# An antibody Fv against a DUF465 domain-containing protein

The binder, an antibody Fv, covers a mostly helical surface of a DUF465 domain-containing protein from Pseudomonadota, where leucines and an isoleucine lie among polar and charged side chains. Nothing here has been assayed: structures and binding effects alike are computed.

Target sequence: MNMHHEMSHDEIVRCKLTALRMEHRDLDEAIAALSSQQLTSSISLQRLKKQKLSLKDQIARLEDELTPDIIA

Starting design: VH: EVQLVESGGGLVQPGGSLRLSCAASGYTYLVDVMNWVRQAPGKGLEWVGDIDTRIGETNYNQNFKDRFTISRDKSKNTAYLQMNSLRAEDTAVYYCARSPFDVAKNTPSWYWGQGTLVTVSS VL: DIQMTQSPSSLSASVGDRVTITCRASESINEDDGSVLNWFQQKPGKAPKLLIYSTSNLQSGVPSRFSGSGSGTDFTLTISSLQPEDFATYYCHQESLESQAFGQGTKVEIK

The two are predicted to dock like this:
Amino acid sequence: MNMHHEMSHDEIVRCKLTALRMEHRDLDEAIAALSSQQLTSSISLQRLKKQKLSLKDQIARLEDELTPDIIA
Amino acid sequence: EVQLVESGGGLVQPGGSLRLSCAASGYTYLVDVMNWVRQAPGKGLEWVGDIDTRIGETNYNQNFKDRFTISRDKSKNTAYLQMNSLRAEDTAVYYCARSPFDVAKNTPSWYWGQGTLVTVSS
Amino acid sequence: DIQMTQSPSSLSASVGDRVTITCRASESINEDDGSVLNWFQQKPGKAPKLLIYSTSNLQSGVPSRFSGSGSGTDFTLTISSLQPEDFATYYCHQESLESQAFGQGTKVEIK
Repeated sequence: MNMHHEMSHDEIVRCKLTALRMEHRDLDEAIAALSSQQLTSSISLQRLKKQKLSLKDQIARLEDELTPDIIA
Repeated sequence: EVQLVESGGGLVQPGGSLRLSCAASGYTYLVDVMNWVRQAPGKGLEWVGDIDTRIGETNYNQNFKDRFTISRDKSKNTAYLQMNSLRAEDTAVYYCARSPFDVAKNTPSWYWGQGTLVTVSS
Repeated sequence: DIQMTQSPSSLSASVGDRVTITCRASESINEDDGSVLNWFQQKPGKAPKLLIYSTSNLQSGVPSRFSGSGSGTDFTLTISSLQPEDFATYYCHQESLESQAFGQGTKVEIK
């Protein structure tokens, strides 16, 4: 008999969240690195900050999709 | 090396539609914007719009906002320009241009495709 | 959207001449607000090439005879000693997080 595991909605959402949280951390590190330097392009720093804010919003929306645990 | 190849240009009648593609190859940047810029014969450069390749956010020249749509397929590293309700004045060479920023070098760059000709004529 | 107006629309010059091209923006360009001014060069049948970014920063590989200056609404591209390869059309370019604009171009021709 062939056992087939399909990801549940929550498993799919948690995989997406893991990837987005890594991206958000990468942007945080890039922003910190540029903020410690003499910038040649202020627009690029502002783009990174805008991307970080967008990822934060996406993360929040996905977190709201997770099914809460129920305790008896 | 960054390379950009536009495709999808051609002859179309007024009122028609056309979708242009811009396939990018090369290094992936944290800050990377794909731009559409057009140039009518004998005329100057005109920005059409852009898209942030990471988050998919778009901006448009207000002259085109209601007729043109920019999108991307992140998995194919490709940007698209959907043009609807085309008019004779839309006849131009359409360039895609990638404007990344190299965080480590603290420098911007611009890479341009060869351009694809769109002719709107009855 | 910011409108960019270049002056002159065309000029004729000789090798060795100092060339000045100006660009005026309809609104102030302030880098603290994320708005920058760039300069591009375009030769016939070719895609544009970035020369100067953020007012005065020279792109890698661009000769030092090119320089940019300005603030607010008024910006200048200067070629200190024109060379044969500099005959081209030059565009100023404003970009921000939400919009971009090119000037109408300045054609530099050999006299």

Residues are numbered sequentially along each chain, not by an antibody scheme. Binder residues are marked heavy or light, and unmarked ones belong to the target. Each mutant is made from and compared with the reference, the best design so far.

## Heavy valine 31 to isoleucine, arginine 54 to tyrosine and valine 103 to isoleucine

Problem: Heavy Val31 (CDR-H1) rests on Arg47 and Leu48, and heavy Val103 (CDR-H3) on Ala30 and Leu34. Heavy Arg54 (CDR-H2) forms a salt bridge with Glu23 and touches Leu27 and Gln51. Do these swaps improve binding, or are they a liability?

Solution: They improve predicted binding, and this mutant becomes the reference. Heavy Tyr54 hydrogen-bonds to Glu23, keeps the other contacts and adds Leu55. Heavy Ile31 trades Arg47 for Ser44, and heavy Ile103 adds Ala33. Fuller hydrophobic coverage probably helps, though no single swap can be credited.

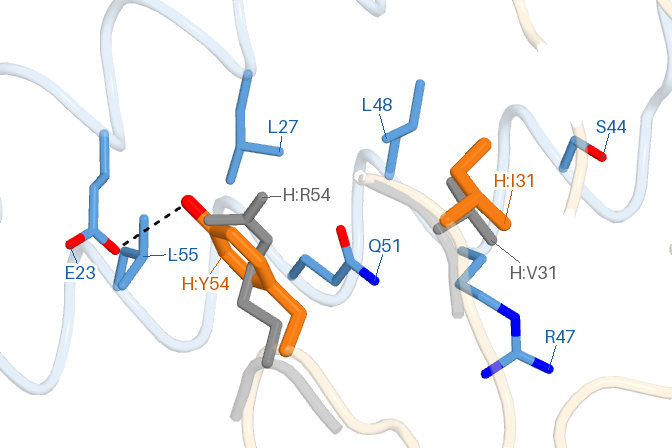
Heavy arginine 54 to tyrosine and valine 31 to isoleucine near Glu23, Leu27 and Leu48, with old side chains gray, new ones orange and target residues blue. The close-ups each come from a single predicted structure, whose polar contacts are dashed; the text goes by what most predictions agree on, which may be fewer bonds.

## Heavy aspartate 52 to serine

Problem: Heavy Asp52 (CDR-H2) lies against Gln51 and hydrogen-bonds to it. What happens to binding with serine here?

Solution: Predicted binding falls sharply, and no reliable pose emerges. Serine, shorter and uncharged, may be unable to replace the carboxylate.

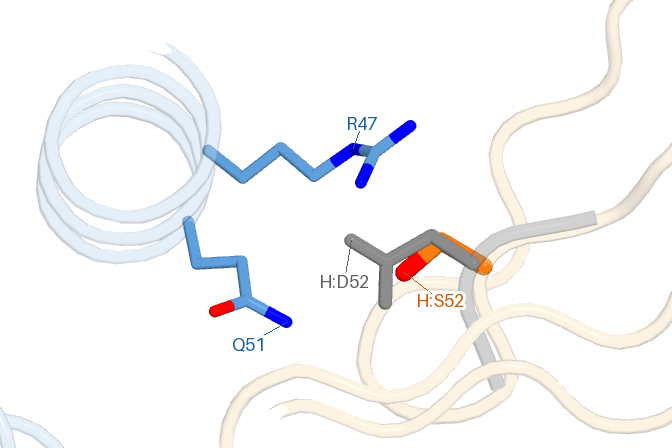
Heavy aspartate 52 to serine, beside Arg47 and Gln51.

## Heavy aspartate 52 to phenylalanine

Problem: With a ring replacing heavy Asp52 and its hydrogen bond to Gln51, does the mutant bind more tightly?

Solution: No, modelled binding is weaker. The ring lies on Arg47 and Gln51 without that bond, and heavy Tyr54 moves its hydrogen bond from Glu23 to Asp26. Packing apparently cannot substitute for aspartate's polar chemistry.

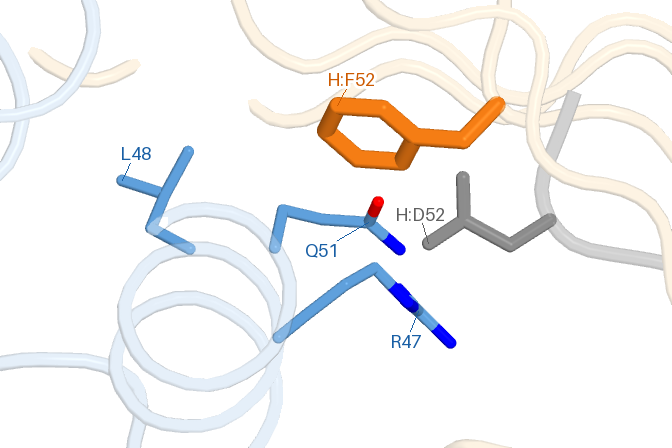
Heavy aspartate 52 to phenylalanine, beside Arg47, Leu48 and Gln51.

## Heavy valine 33 to glutamine and phenylalanine 101 to leucine

Problem: Heavy Val33 (CDR-H1) touches Arg47, and heavy Phe101 (CDR-H3) covers Ser41 and Ser44. Do these swaps reduce affinity?

Solution: Yes, predicted affinity drops. Heavy Gln33 hydrogen-bonds to Arg47, but heavy Leu101 reaches only Ser44. Lost packing may outweigh the new bond.

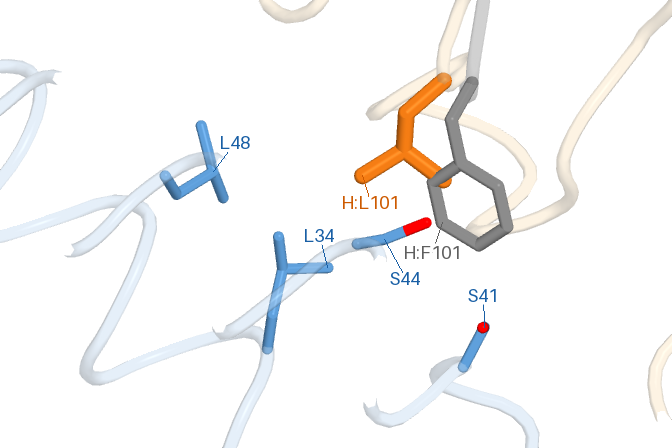
Heavy phenylalanine 101 to leucine, near Leu34, Ser41 and Ser44.

## Heavy phenylalanine 101 to leucine and light leucine 97 to tryptophan

Problem: Heavy Phe101 covers Ser41 and Ser44, while light Leu97 (CDR-L3) sits against Gln46 and Arg47. Does this pair of swaps destabilize the association?

Solution: Yes, the modelled association is far less stable, with no dependable pose. Tryptophan may be too bulky here, although the missing heavy-chain ring could contribute.

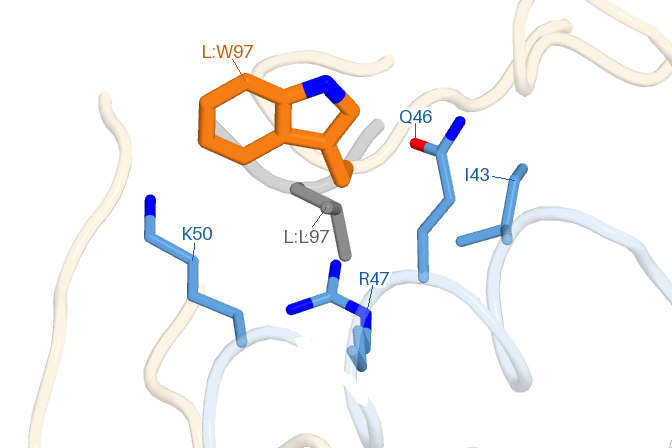
Light leucine 97 to tryptophan, near Ile43, Gln46 and Arg47.

## Heavy tyrosine 54 to tryptophan

Problem: Heavy Tyr54 hydrogen-bonds to Glu23 and also contacts Leu27, Gln51 and Leu55. Is tryptophan an improvement or a liability?

Solution: It is a predicted liability. Tryptophan touches Glu23 and Gln51 but loses the hydrogen bond and both leucines, suggesting that tyrosine's shape and hydroxyl matter more than ring size.

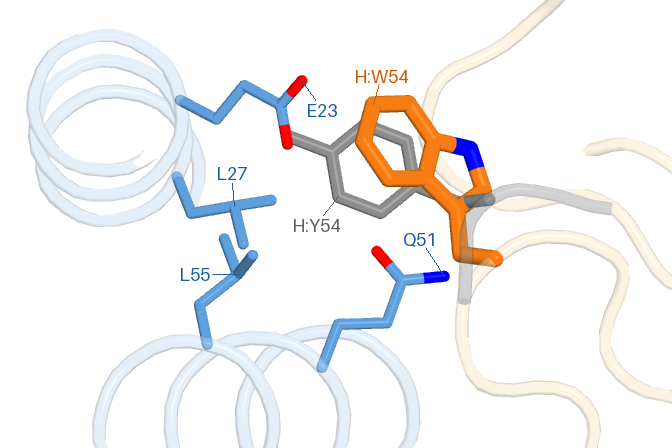
Heavy tyrosine 54 to tryptophan, among Glu23, Leu27, Gln51 and Leu55.

## Heavy phenylalanine 101 to serine and asparagine 106 to isoleucine

Problem: In CDR-H3, heavy Phe101 covers Ser41 and Ser44, while heavy Asn106 touches Gln37 and hydrogen-bonds to the Leu39 backbone. What happens when both change?

Solution: Computed binding decreases greatly, leaving no trustworthy pose. Losing the ring or the hydrogen-bonding amide could be responsible.

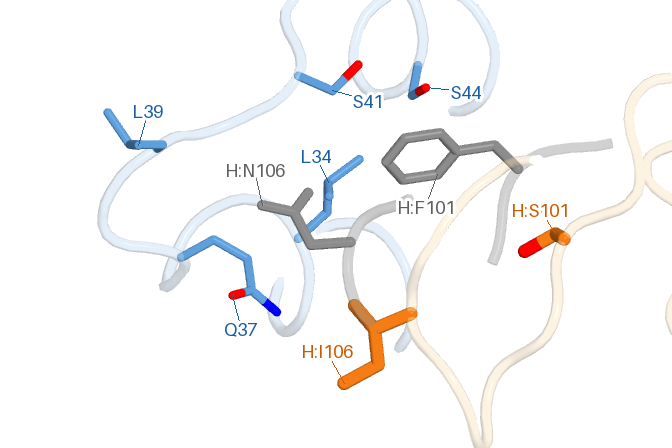
Heavy phenylalanine 101 to serine and asparagine 106 to isoleucine, laid onto the reference pose near Gln37, Leu39 and Ser44.

## Light glycine 34 to histidine

Problem: Light Gly34 (CDR-L1) only grazes Ser42, Ile43 and Gln46. Does the histidine mutant bind more tightly?

Solution: No, predicted binding is essentially unchanged, so the reference stands. Histidine hydrogen-bonds to Ser42 and leans on Gln46, but heavy Asp52 loses Gln51 and heavy Tyr54 loses Leu27. Gains and losses may cancel.

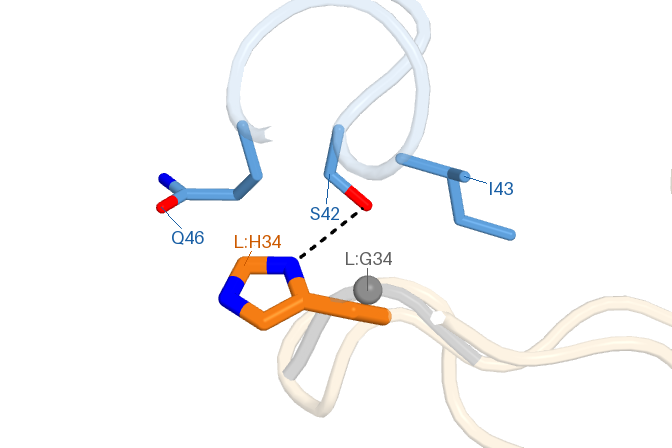
Light glycine 34 to histidine, beside Ser42, Ile43 and Gln46.

## Heavy glutamate 57 to aspartate and asparagine 106 to aspartate

Problem: Heavy Glu57 (CDR-H2) forms a salt bridge with Lys50, and heavy Asn106 engages Gln37 and the Leu39 backbone. Do two aspartates reduce affinity?

Solution: Yes, computed affinity is lower. The shorter heavy Asp57 loses Lys50 in this model, and heavy Asp106 bonds to Thr40 in place of its old partners. Either change could explain the drop.

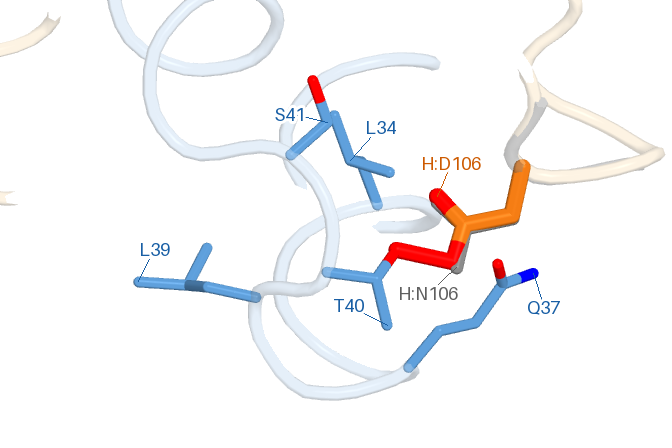
Heavy asparagine 106 to aspartate, near Gln37, Leu39 and Thr40.

## Heavy aspartate 52 to leucine

Problem: Leucine resembles heavy Asp52 in shape but cannot supply its hydrogen bond to Gln51. Does it make the association less stable?

Solution: Yes, far less stable in the prediction. The binder shifts, placing leucine on Arg47 and Leu48, and heavy Tyr54 loses Glu23 and Gln51. Shape alone seems insufficient here.

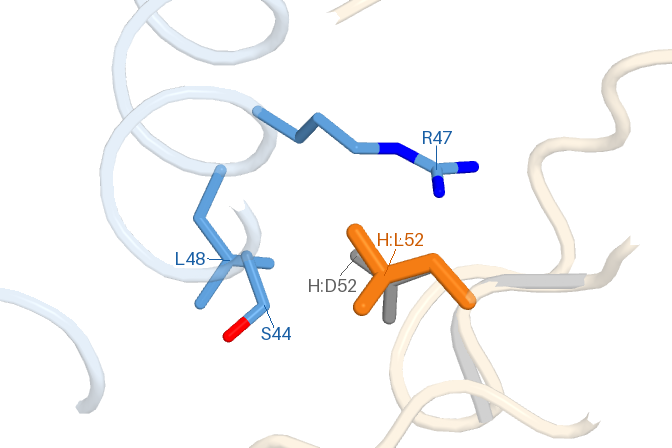
Heavy aspartate 52 to leucine near Arg47 and Leu48, with the old binder laid onto the new pose.

## Heavy aspartate 52 to threonine and light leucine 97 to isoleucine

Problem: Heavy Asp52 bonds to Gln51, and light Leu97 rests on Gln46 and Arg47. Do these swaps help or hinder?

Solution: They hinder modelled binding. Light Ile97 keeps both neighbors and adds a backbone hydrogen bond to Arg47. Heavy Thr52 also bonds to Arg47, but the pose moves and heavy Tyr54 loses its bond to Glu23. Earlier mutants make the missing aspartate the likelier cause.

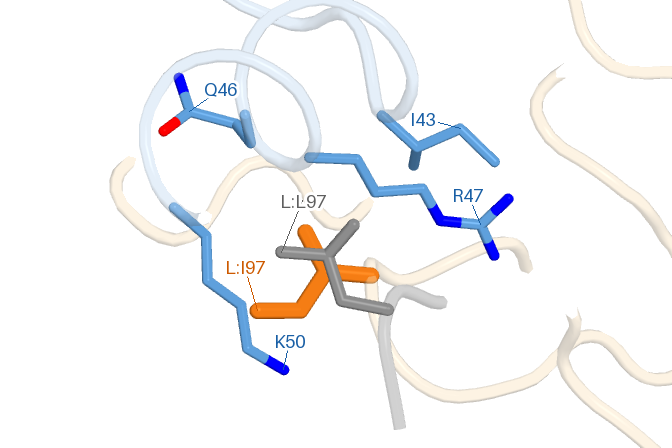
Light leucine 97 to isoleucine, near Gln46, Arg47 and Lys50.

## Light leucine 97 to isoleucine

Problem: Light Leu97 contacts Gln46 and Arg47. What happens if isoleucine is introduced alone?

Solution: Predicted binding increases, giving a new reference. Isoleucine keeps both contacts and adds Ile43, while the light Asp33 backbone gains a hydrogen bond to Gln46. Its branching probably fits this patch better, which also points to threonine as the previous mutant's problem.

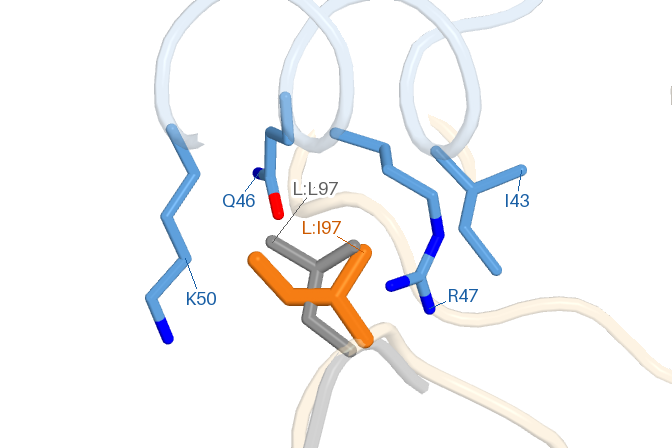
Light leucine 97 to isoleucine, beside Ile43, Gln46 and Arg47.

## Heavy isoleucine 31 to valine and alanine 104 to glutamate

Problem: Heavy Ile31 sits on Ser44 and Leu48, and heavy Ala104 (CDR-H3) just brushes Gln37. Does this mutant bind more tightly?

Solution: No, computed binding is much weaker. Heavy Val31 keeps both contacts and adds Arg47, while heavy Glu104 finds no steady partner. Light Asp32 and Asp33 lose backbone bonds to Ser42 and Gln46. The contacts do not readily explain so large a drop.

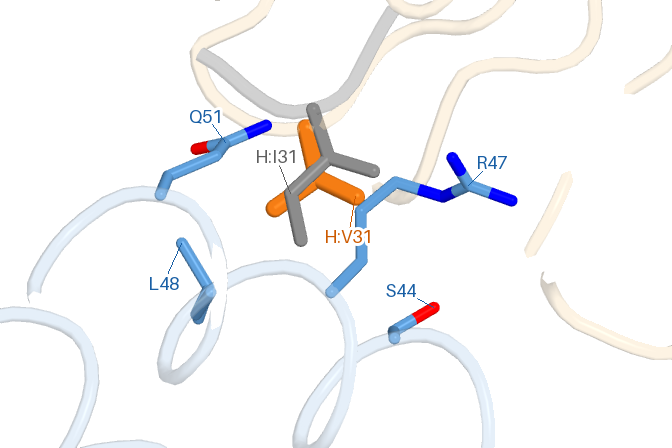
Heavy isoleucine 31 to valine, near Ser44, Arg47 and Leu48.

## Heavy glutamate 57 to aspartate, heavy isoleucine 103 to valine and light isoleucine 97 to leucine

Problem: Heavy Glu57 pairs with Lys50. Heavy Ile103 contacts Leu34 and Leu48, its backbone bonding to Gln37, and light Ile97 touches Ile43, Gln46 and Arg47. Do these conservative swaps reduce affinity?

Solution: Yes, they reduce predicted affinity. Heavy Asp57 keeps the salt bridge this time and light Leu97 keeps its neighbors, but heavy Val103 rests only on Ala30. Thinner packing may contribute, as may undoing the favorable light-chain swap.

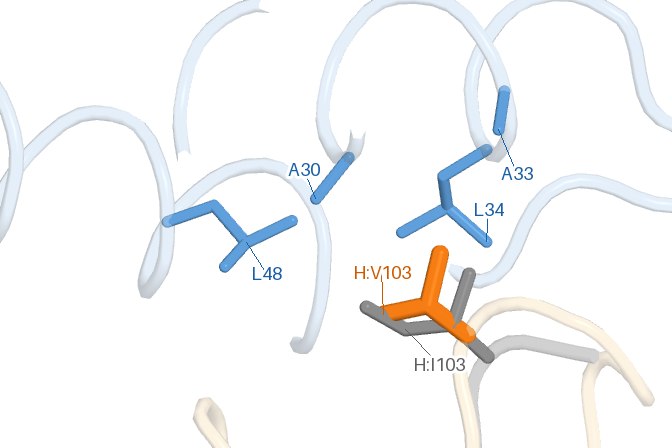
Heavy isoleucine 103 to valine, near Ala30, Leu34 and Leu48.

## Light tyrosine 53 to tryptophan and serine 96 to threonine

Problem: Light Tyr53, in the framework, has no steady target contact in the reference, and light Ser96 (CDR-L3) skims Ile43. Do these swaps destabilize the association?

Solution: No, the modelled association becomes more stable, and this mutant is the new reference. Neither residue gains a contact, but light Glu98 forms a salt bridge with Lys50. The benefit may be indirect, through loop positioning.

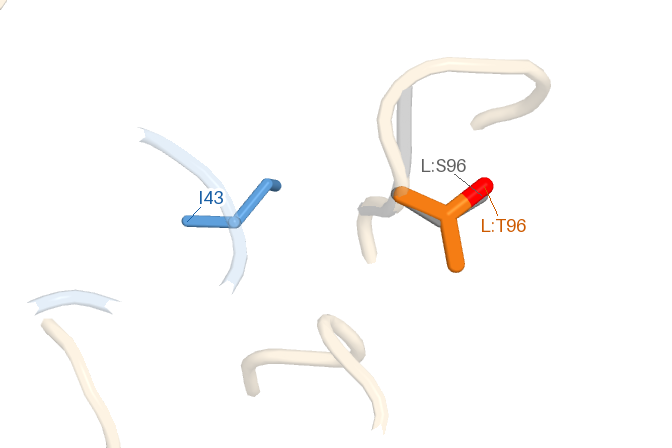
Light serine 96 to threonine, beside Ile43.

## Light aspartate 32 to isoleucine

Problem: Light Asp32 (CDR-L1) makes only glancing contact with Ser42. Is isoleucine an asset or a liability?

Solution: It is a large predicted liability. Isoleucine finds no lasting contact, light Asp33 loses its bond to Gln46, and light Glu98 loses Lys50. The aspartate may support the loop's shape.

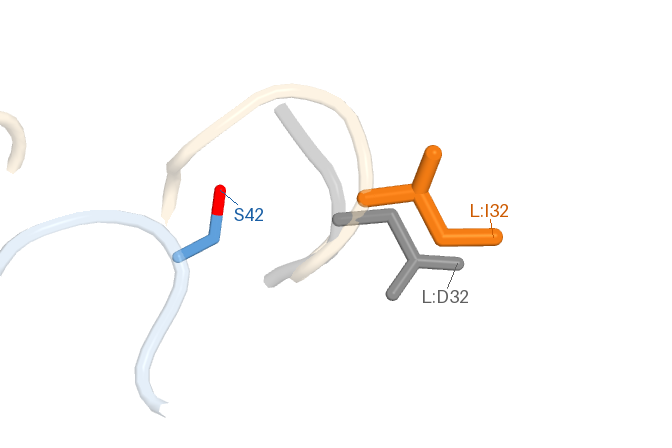
Light aspartate 32 to isoleucine, near Ser42.

## Heavy isoleucine 31 to arginine, heavy isoleucine 55 to glycine and light aspartate 33 to glycine

Problem: Heavy Ile31 covers Ser44 and Leu48, heavy Ile55 (CDR-H2) covers Gln51 and Ser54, and the light Asp33 backbone (CDR-L1) bonds to Gln46. What happens when all three change?

Solution: Predicted binding decreases steeply, and no credible pose is found. Arginine brings positive charge near Arg47, while glycines remove side chains and may loosen loops. Any of these could be responsible.

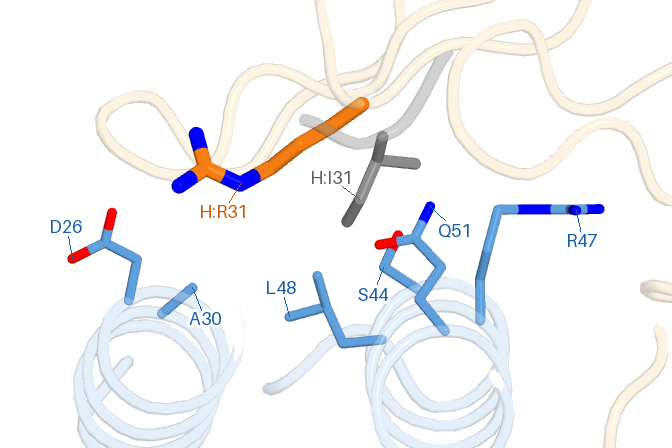
Heavy isoleucine 31 to arginine, laid onto the reference pose near Ser44, Arg47 and Leu48.

## Heavy isoleucine 103 to threonine, light glycine 34 to serine and light glutamate 98 to glutamine

Problem: Heavy Ile103 contacts Ala33, Leu34, Leu48 and, through its backbone, Gln37. Light Gly34 grazes Ser42, Ile43 and Gln46, and light Glu98 (CDR-L3) pairs with Lys50. Does this mutant bind more tightly?

Solution: No, modelled binding is far weaker. Light Ser34 hydrogen-bonds to Ser42 and Gln46, but heavy Thr103 scarcely meets the leucines and light Gln98 loses Lys50. The new bonds apparently cannot repay the lost packing and charge pairing.

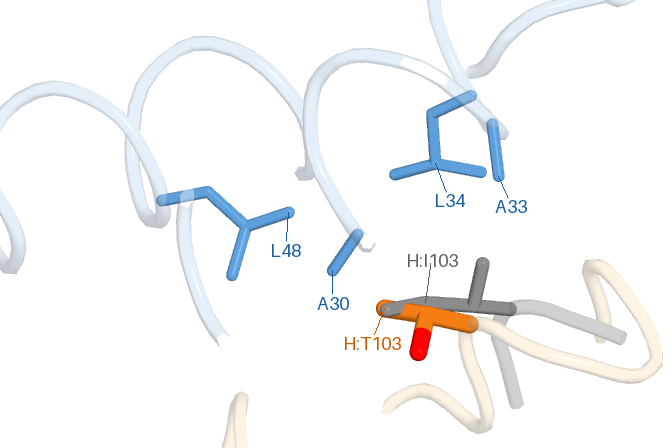
Heavy isoleucine 103 to threonine, near Ala33, Leu34 and Leu48.

## What this target wants from a binder

The best design carries heavy Ile31, Tyr54 and Ile103 with light Trp53, Thr96 and Ile97. It is predicted to bind far better than the start, with moderate confidence in the interface.

Final design: VH: EVQLVESGGGLVQPGGSLRLSCAASGYTYLIDVMNWVRQAPGKGLEWVGDIDTYIGETNYNQNFKDRFTISRDKSKNTAYLQMNSLRAEDTAVYYCARSPFDIAKNTPSWYWGQGTLVTVSS VL: DIQMTQSPSSLSASVGDRVTITCRASESINEDDGSVLNWFQQKPGKAPKLLIWSTSNLQSGVPSRFSGSGSGTDFTLTISSLQPEDFATYYCHQETIESQAFGQGTKVEIK

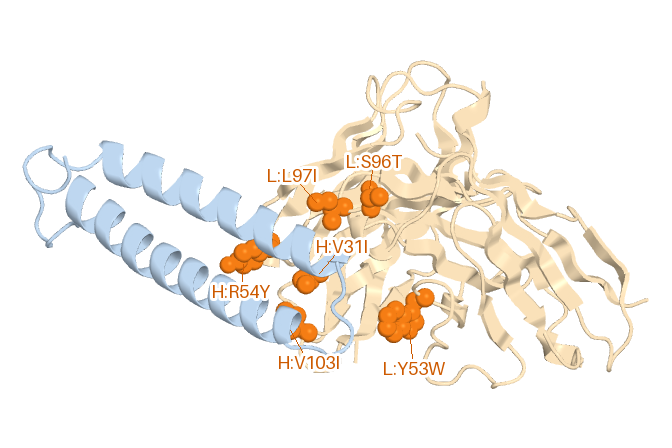
The final complex, with the target pale blue, the binder pale orange and side chains that differ from the start as orange spheres.

The predictions favor hydrophobic cover over Leu34, Ile43 and Leu48, supplied by isoleucines at heavy 31, heavy 103 and light 97 and by heavy Phe101. Only the light 97 gain is shown by a swap made alone. At heavy 54 they favor tyrosine, which bonds to Glu23 while covering Leu27 and Leu55.

They also favor acids facing the target's basic residues. Heavy Asp52, which engages Gln51 and in the final model Arg47, outperforms every replacement tried. Heavy Glu57 and light Glu98 pair with Lys50. Heavy Asn106, which bonds to the Leu39 backbone, and light Asp32, despite its slight contact, also appear worth keeping.

The models argue against tryptophan at heavy 54 and, less certainly, at light 97, against shrinking the hydrophobic anchors, and against adding hydrogen bonds at the expense of existing packing and salt bridges.